User: The target is the ribonuclease P protein component from Desulfonatronovibrio: MVRLTYGRHLRITKRPLFQECYSRGRRYLTASFIIFIRPNDLPNFRLGIAVPGKVGTAVKRNRIKRLVRECFRLNQYQVKIKSDIVVVCKRKPGLENLNQAMVNNEIMTLLDRVARLKPGLDQS

The starting binder is a nanobody: QVKLQESGGGLVQPGGSLRLSCASSVPFSPDQLFGWYRQAPGKQRELVAGIKSKSKTNYADSVKGRFTISRDDAKNTVFLQMNSLTTEDTAVYYCNALRIDDDDVEEYWGQGTQVTVSS

The predicted pose of the binder on its target:
């Protein structure tokens, strides 16, 4: 049985790594997120998630983080870019209605577009 | 409240150049991210160029080598130099300022300036 896992070593947790993505990464917009993508020299992508305090309560913020993590966990083998990826959730009306299908569509549509534009090439 | 005011748009022939300016109502902080976005009719707004510092810039592939983003902190202004323009560059261009910390995402947009490339 093959388990769909996403190891903790594939997560960006340190503030300097977030800041590197913000300052040097390419910036993309979706309906609910700002997504920064910075090529890395690793065999895999890494994921950072930022849901700032003013988005809502800890319960609301943790729910959004879980939706994003689950998107990447379930689709990890479809993410072809070798990059550090930081997903930032903005304050906006309607975030309480966000569900897994919407998050998957927003994120995977963008990542597929990015991969088509830059197949196999790193970006600086 | 941060206010951003774009200027420098207009009509230009293919092959021509324009320089867009984005003036900020407040001094720039070192952690401020700036960007130029564009939106053509019927298309999604797309990032054209971003800057944090002189050495920390990024560009859409469609504009690399033709467009240059810069910032002048003494003048509180971000610039976009656009060379070798084509009709595909016709769009409303928006200045964007972005600051991200653990508490909030502060995002500000200008009202946009029209760039039209037409023979």
């Amino acid at each position: 049985m093959v388990r769909l896992t996403y190891g903790r070593h594939l997560r960006i947790t340190k503030r300097p790594l977030f800041q590197e993505c913000y300052s040097r990464g390419r910036r993309y917009l979706t309906a609910s997120f700002i997504i920064f993508i910075r090529p890395n020299d690793l065999p895999n992508f890494r994921l950072g998630i930022a849901v700032p305090g003013k988005v809502g309560t800890a319960v609301k913020r943790n729910r959004i983080k879980r939706l994003v993590r689950e998107c990447f966990r379930l689709n990890q083998y479809q993410v072809k870019i070798k990059s550090d990826i930081v997903v930032v959730c903005k304050r906006k009306p309607g975030l309480e209605n966000l569900n897994q299908a919407m998050v998957n569509n927003e994120i995977m549509t963008l990542l597929d577009r990015v991969a088509r534009l830059k197949p196999g090439l790193d970006q600086s | 409240q941060v206010k951003l005011q774009e200027s420098g748009g207009g009509l230009v022939q293919p092959g021509g150049s324009l320089r867009l300016s984005c003036a900020s109502s407040v001094p720039f902080s070192p952690d401020q991210l700036f960007g130029w976005y564009r939106q053509a009719p019927g298309k999604q707004r797309e990032l054209v160029a971003g800057i944090k510092s002189k050495s920390k810039t990024n560009y859409a592939d469609s504009v690399k080598g033709r467009f240059t983003i810069s910032r002048d902190d003494a003048k509180n202004t971000v610039f976009l130099q656009m060379n070798s323009l084509t009709t595909e560059d016709t769009a409303v261009y928006y200045c964007n300022a972005l600051r991200i910390d653990d508490d909030d995402v502060e995002e500000y947009w200008g009202q946009g300036t029209q760039v039209t490339v037409s023979s």

Where do they meet?

Reply: The nanobody lies across a largely basic surface. Its CDR1, CDR2 and framework meet the target's helix and strand from Tyr22 to Leu29. CDR3 covers the target's hydrophobic Ile34, Phe36 and Val88 and reaches the stretch from Pro52 to Lys54. Numbering is sequential along each chain, with no antibody scheme. All structures and effects on binding described here are computed predictions, not laboratory measurements.

User: What does L33W do?

Reply: It is predicted to be harmful. Leu33 in CDR1 rests against the target's Tyr22 and Phe36, and with tryptophan no reliable binding pose emerges. The indole may be too bulky for that space.

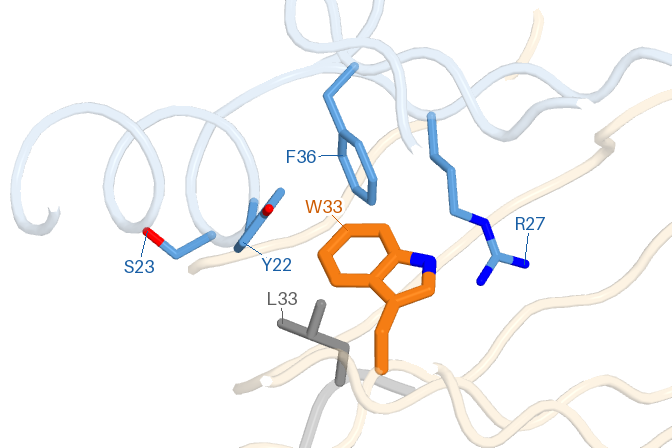
L33W near the target's Tyr22 and Phe36, with the old side chain in gray, the new one in orange and target residues in blue. Only one of the repeated predictions is pictured each time, with dashes for its possible hydrogen bonds; the text counts only contacts that most of the models share.

User: How about L98F/V105T?

Reply: The pair is inferior to the start by the score. In CDR3, Leu98 lies against the target's Arg27 and Ile34, and Val105 against its Pro52. The variant's placement is uncertain. Either the larger ring or the added hydroxyl could disturb that packing.

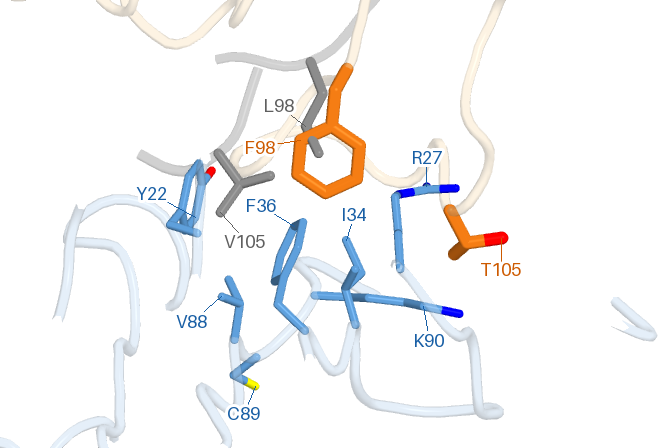
L98F/V105T with target residues including Arg27, Ile34 and Phe36.

User: And E107V?

Reply: This mutation is predicted to be harmful. Glu107 in CDR3 only grazes the target's Ile34 and Lys90, yet valine leaves the complex poorly defined. Losing a negative charge near a lysine may matter, though such light contacts explain little.

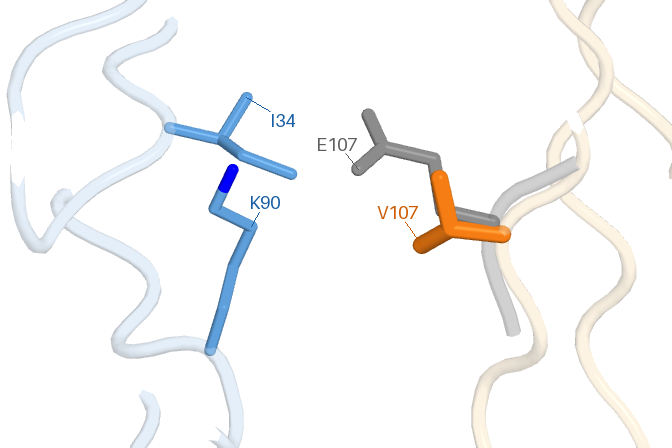
E107V overlaid on the earlier pose, beside the target's Ile34 and Lys90.

User: What happens with T57H/N58S in CDR2?

Reply: The pair is superior by the score and becomes the best design so far. Thr57 has no stable contact, whereas histidine brushes the target's Ser23 and Arg24. Ser58 keeps the hydrogen bond that asparagine makes to the target's Gly25 backbone. Elsewhere, the binder's Asn96 and Leu98 lose their contacts with the target's Arg27. Neither mutation can be credited alone.

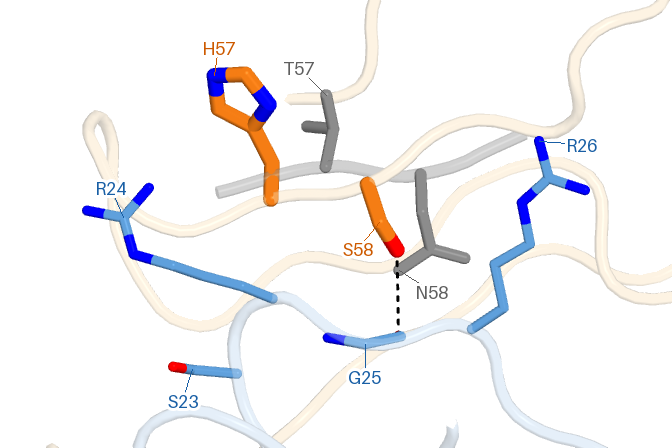
T57H/N58S beside the target's Ser23, Arg24, Gly25 and Arg26.

User: On that design, what does F34L/E107Y do?

Reply: It is predicted to be very harmful. Phe34 in CDR1 hydrogen-bonds through its backbone to the target's Arg27, and Glu107 sits lightly by the target's Leu29, Ile34 and Lys90. The variant finds no dependable pose. Leucine could make the same backbone bond, so altered packing within the binder or the lost charge may be responsible.

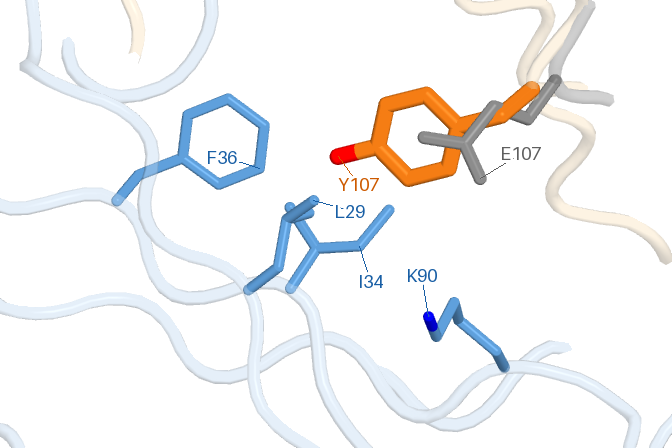
The E107Y mutation overlaid on the earlier pose, near the target's Leu29, Ile34 and Lys90.

User: What about D101T?

Reply: It is predicted to be very helpful and is carried forward with T57H/N58S. The contacts don't explain the gain, since aspartate and threonine both just skim the target's Pro52. One possibility is that removing a charge from four consecutive aspartates in CDR3 eases repulsion within the loop.

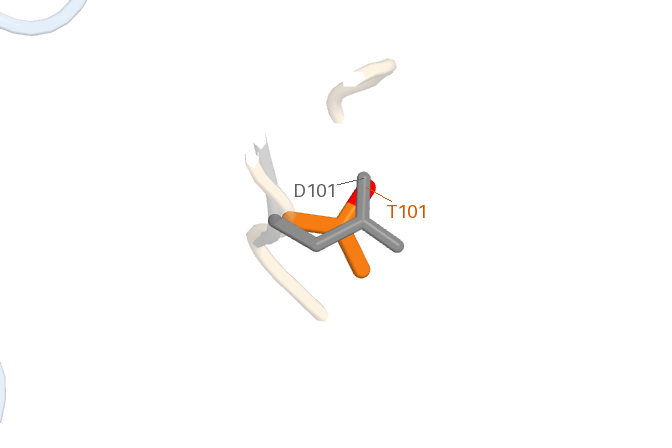
D101T, with no target residue close enough to be drawn.

User: And D103T, in the same loop?

Reply: This one is predicted to be harmless, about level with the best design so far, and is not kept. Threonine loses the salt bridge to the target's Lys54 but still leans on that residue and retains the backbone hydrogen bonds to the target's Gly53 and Lys54. That suggests backbone pairing and packing matter more here than charge.

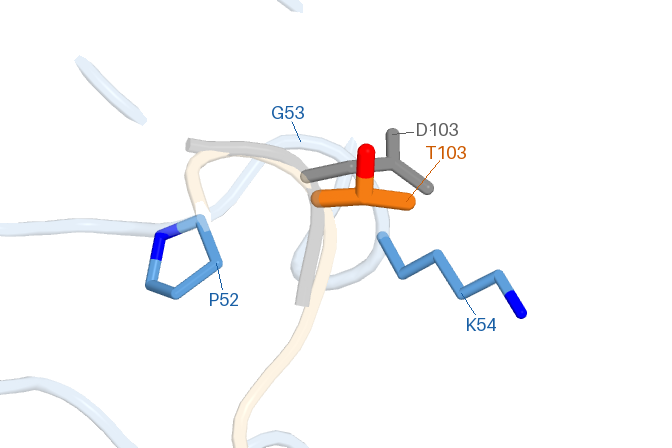
D103T beside the target's Pro52, Gly53 and Lys54.

User: How does L98R fare?

Reply: By the score it is far inferior. Leu98 sits against the target's Ile34, and arginine yields no convincing pose. A long, positive side chain probably suits neither that hydrophobic surface nor the target's nearby Arg27.

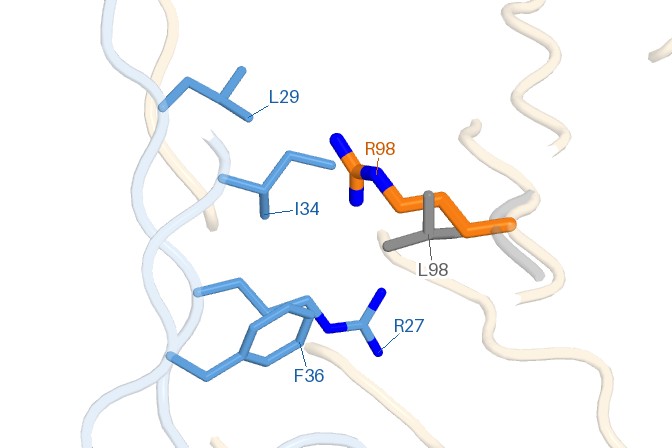
L98R overlaid on the earlier pose, among the target's Arg27, Leu29, Ile34 and Phe36.

User: What does Y59A do?

Reply: It is predicted to be harmful. Tyr59 in CDR2 makes only faint contact with the target's Arg26 at this stage, and alanine makes none that persists. The binder's Ser58 also loses its bond to the target's Gly25, and framework Trp109 leaves the target's Leu29. The ring may help hold the nanobody in position.

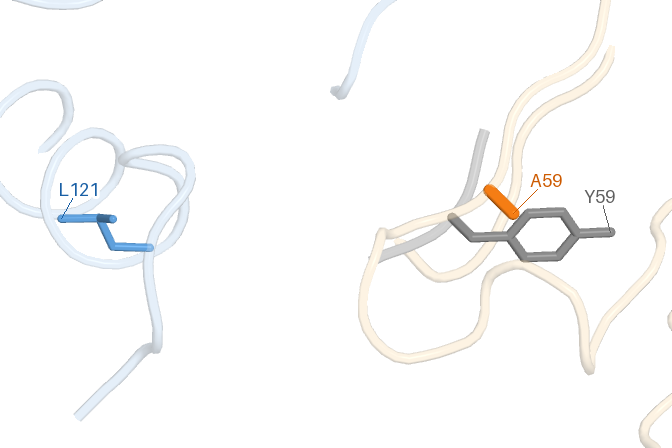
Y59A with the target's Leu121.

User: And L33F?

Reply: This mutation is predicted to be very harmful. Phenylalanine keeps leucine's contact with the target's Tyr22 and adds Ser23, while the binder's Tyr37 and Leu98 gain contacts with the target's Arg27. However, the hydrogen bonds from binder Phe34 to target Arg27 and from binder Ser58 to target Gly25 disappear. As with tryptophan, an aromatic ring seems too large, here shifting the interface.

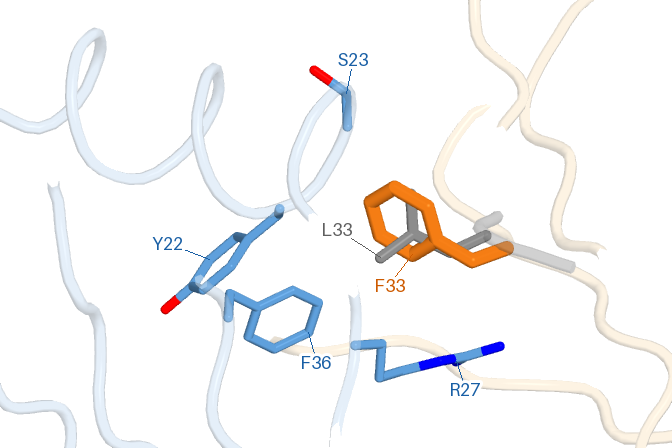
L33F among the target's Tyr22, Ser23, Arg27 and Phe36.

User: What is the outcome for S58W?

Reply: It falls far below the best design so far by the score. Serine hydrogen-bonds to the target's Gly25 backbone, and with tryptophan the complex cannot be placed reliably. Asparagine also makes that bond, so this close approach appears to suit a small polar side chain.

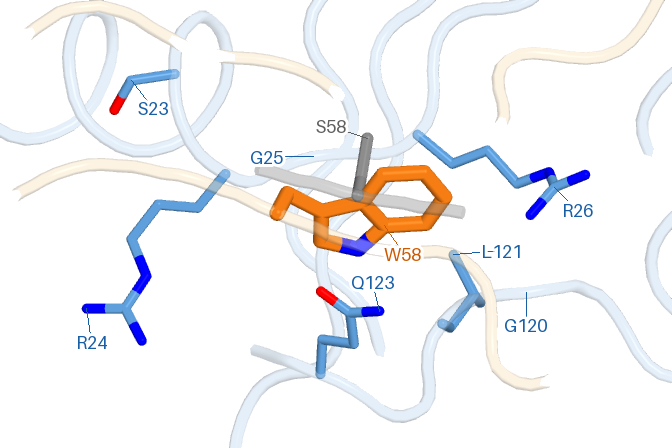
S58W near target residues including Arg24, Gly25, Arg26 and Leu121.

User: How about L33I/F34Q?

Reply: Together they are predicted to be harmful. Ile33 still meets the target's Tyr22, but Gln34 lacks phenylalanine's backbone bond to the target's Arg27. The binder's Asn96 regains a bond to that arginine, while Ser58 and Trp109 lose their hold on the target's Gly25 and Leu29. Either mutation could have shifted CDR1.

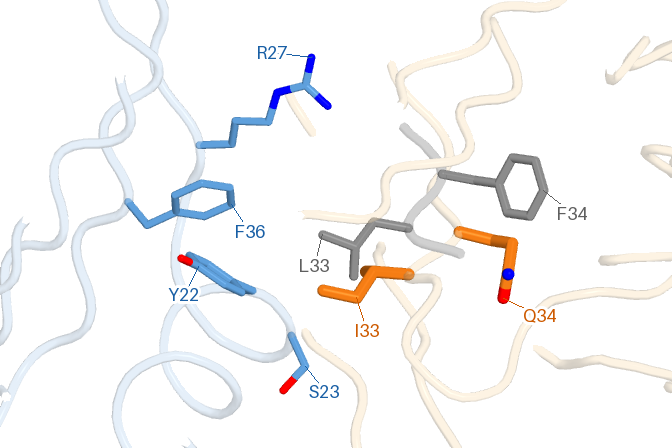
L33I/F34Q with the target's Tyr22, Ser23, Arg27 and Phe36.

User: What does K52G do?

Reply: It is predicted to be helpful and joins the best design so far. Lys52 in CDR2 presses on the target's Ser23, which glycine hardly reaches. The binder's Ser53 now hydrogen-bonds to that serine, its Ile51 backbone bonds to the target's Arg27, and its Leu33 regains the target's Phe36. The salt bridge from framework Asp61 to the target's Arg26 is lost. Removing a long, positive side chain may let CDR2 settle closer to this basic surface.

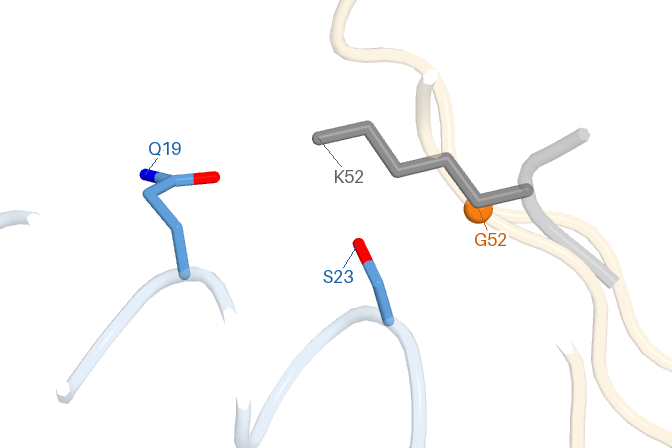
K52G beside the target's Gln19 and Ser23.

User: And I51Y/L98Q on that background?

Reply: The pair is far inferior by the score. The binder's Ile51 supplies the backbone bond to the target's Arg27, and Leu98 covers the target's Ile34, but the variant has no trustworthy pose. Tyrosine might distort CDR2, or polar glutamine might weaken the hydrophobic contact. This trial cannot separate them.

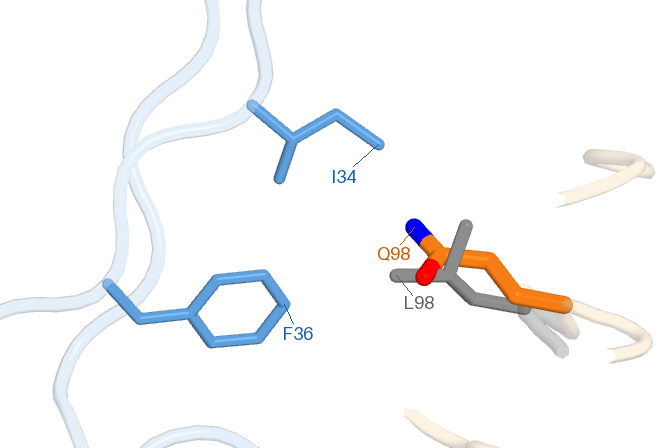
The L98Q mutation overlaid on the earlier pose, near the target's Ile34 and Phe36.

User: What about H57T/E107Y?

Reply: A very harmful effect is predicted. The binder's His57 lightly touches the target's Ser23, Arg24 and Asp122, and Glu107 does the same with Leu29, Ile34 and Lys90. The variant's position is unresolved. Every trial replacing Glu107 fares worse, but tyrosine is never tried alone, and restoring Thr57 may contribute.

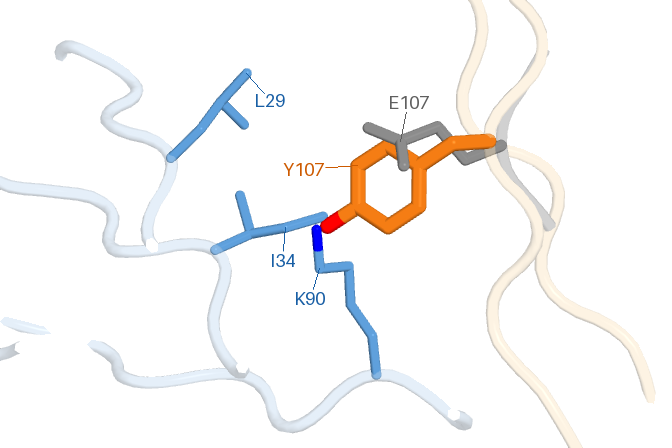
The E107Y mutation overlaid on the earlier pose, beside the target's Leu29, Ile34 and Lys90.

User: Which design is best overall?

Reply: The one carrying K52G/T57H/N58S/D101T, which is far superior to the start by the score and has a confidently predicted interface: QVKLQESGGGLVQPGGSLRLSCASSVPFSPDQLFGWYRQAPGKQRELVAGIGSKSKHSYADSVKGRFTISRDDAKNTVFLQMNSLTTEDTAVYYCNALRITDDDVEEYWGQGTQVTVSS

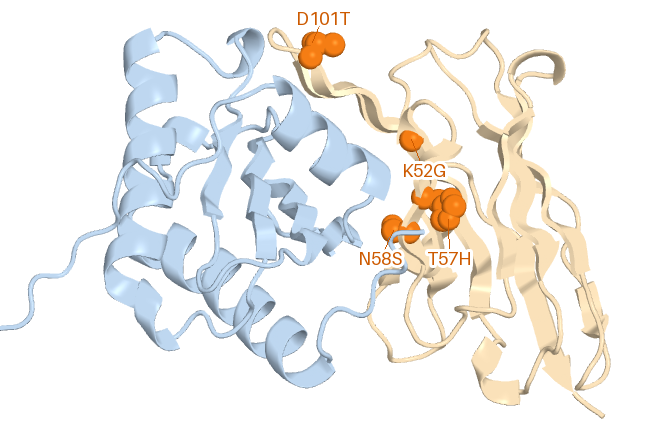
The final complex, with the target in pale blue, the binder in pale orange and side chains that differ from the start as orange spheres.

User: What does this target want from a binder?

Reply: The predictions favor aliphatic side chains on its hydrophobic surface: binder Leu33 on Tyr22 and Phe36, Leu98 on Ile34, and Ile100 on Tyr22, Phe36 and Val88. Framework Tyr37 and Trp109 cover the target's Leu29, although they and Ile100 are never varied.

Around that patch, the predictions favor close hydrogen bonding. The backbones of binder Phe34 and Ile51 engage the target's Arg27, Ser53 engages its Ser23, and a small polar residue at 58 reaches its Gly25. In CDR3, the backbones of Asp102 and Asp103 pair with the target's Gly53 and Lys54, and Asp104 forms a salt bridge with its Arg91. Glycine is favored at binder position 52 and threonine at 101, with histidine at 57 supported only alongside Ser58.

Acidity is not uniformly useful despite the basic target: the charge at binder position 103 appears dispensable, while Glu107 seems worth keeping. The predictions argue against aromatic rings at 33, tryptophan at 58, arginine at 98 and trimming Tyr59 to alanine.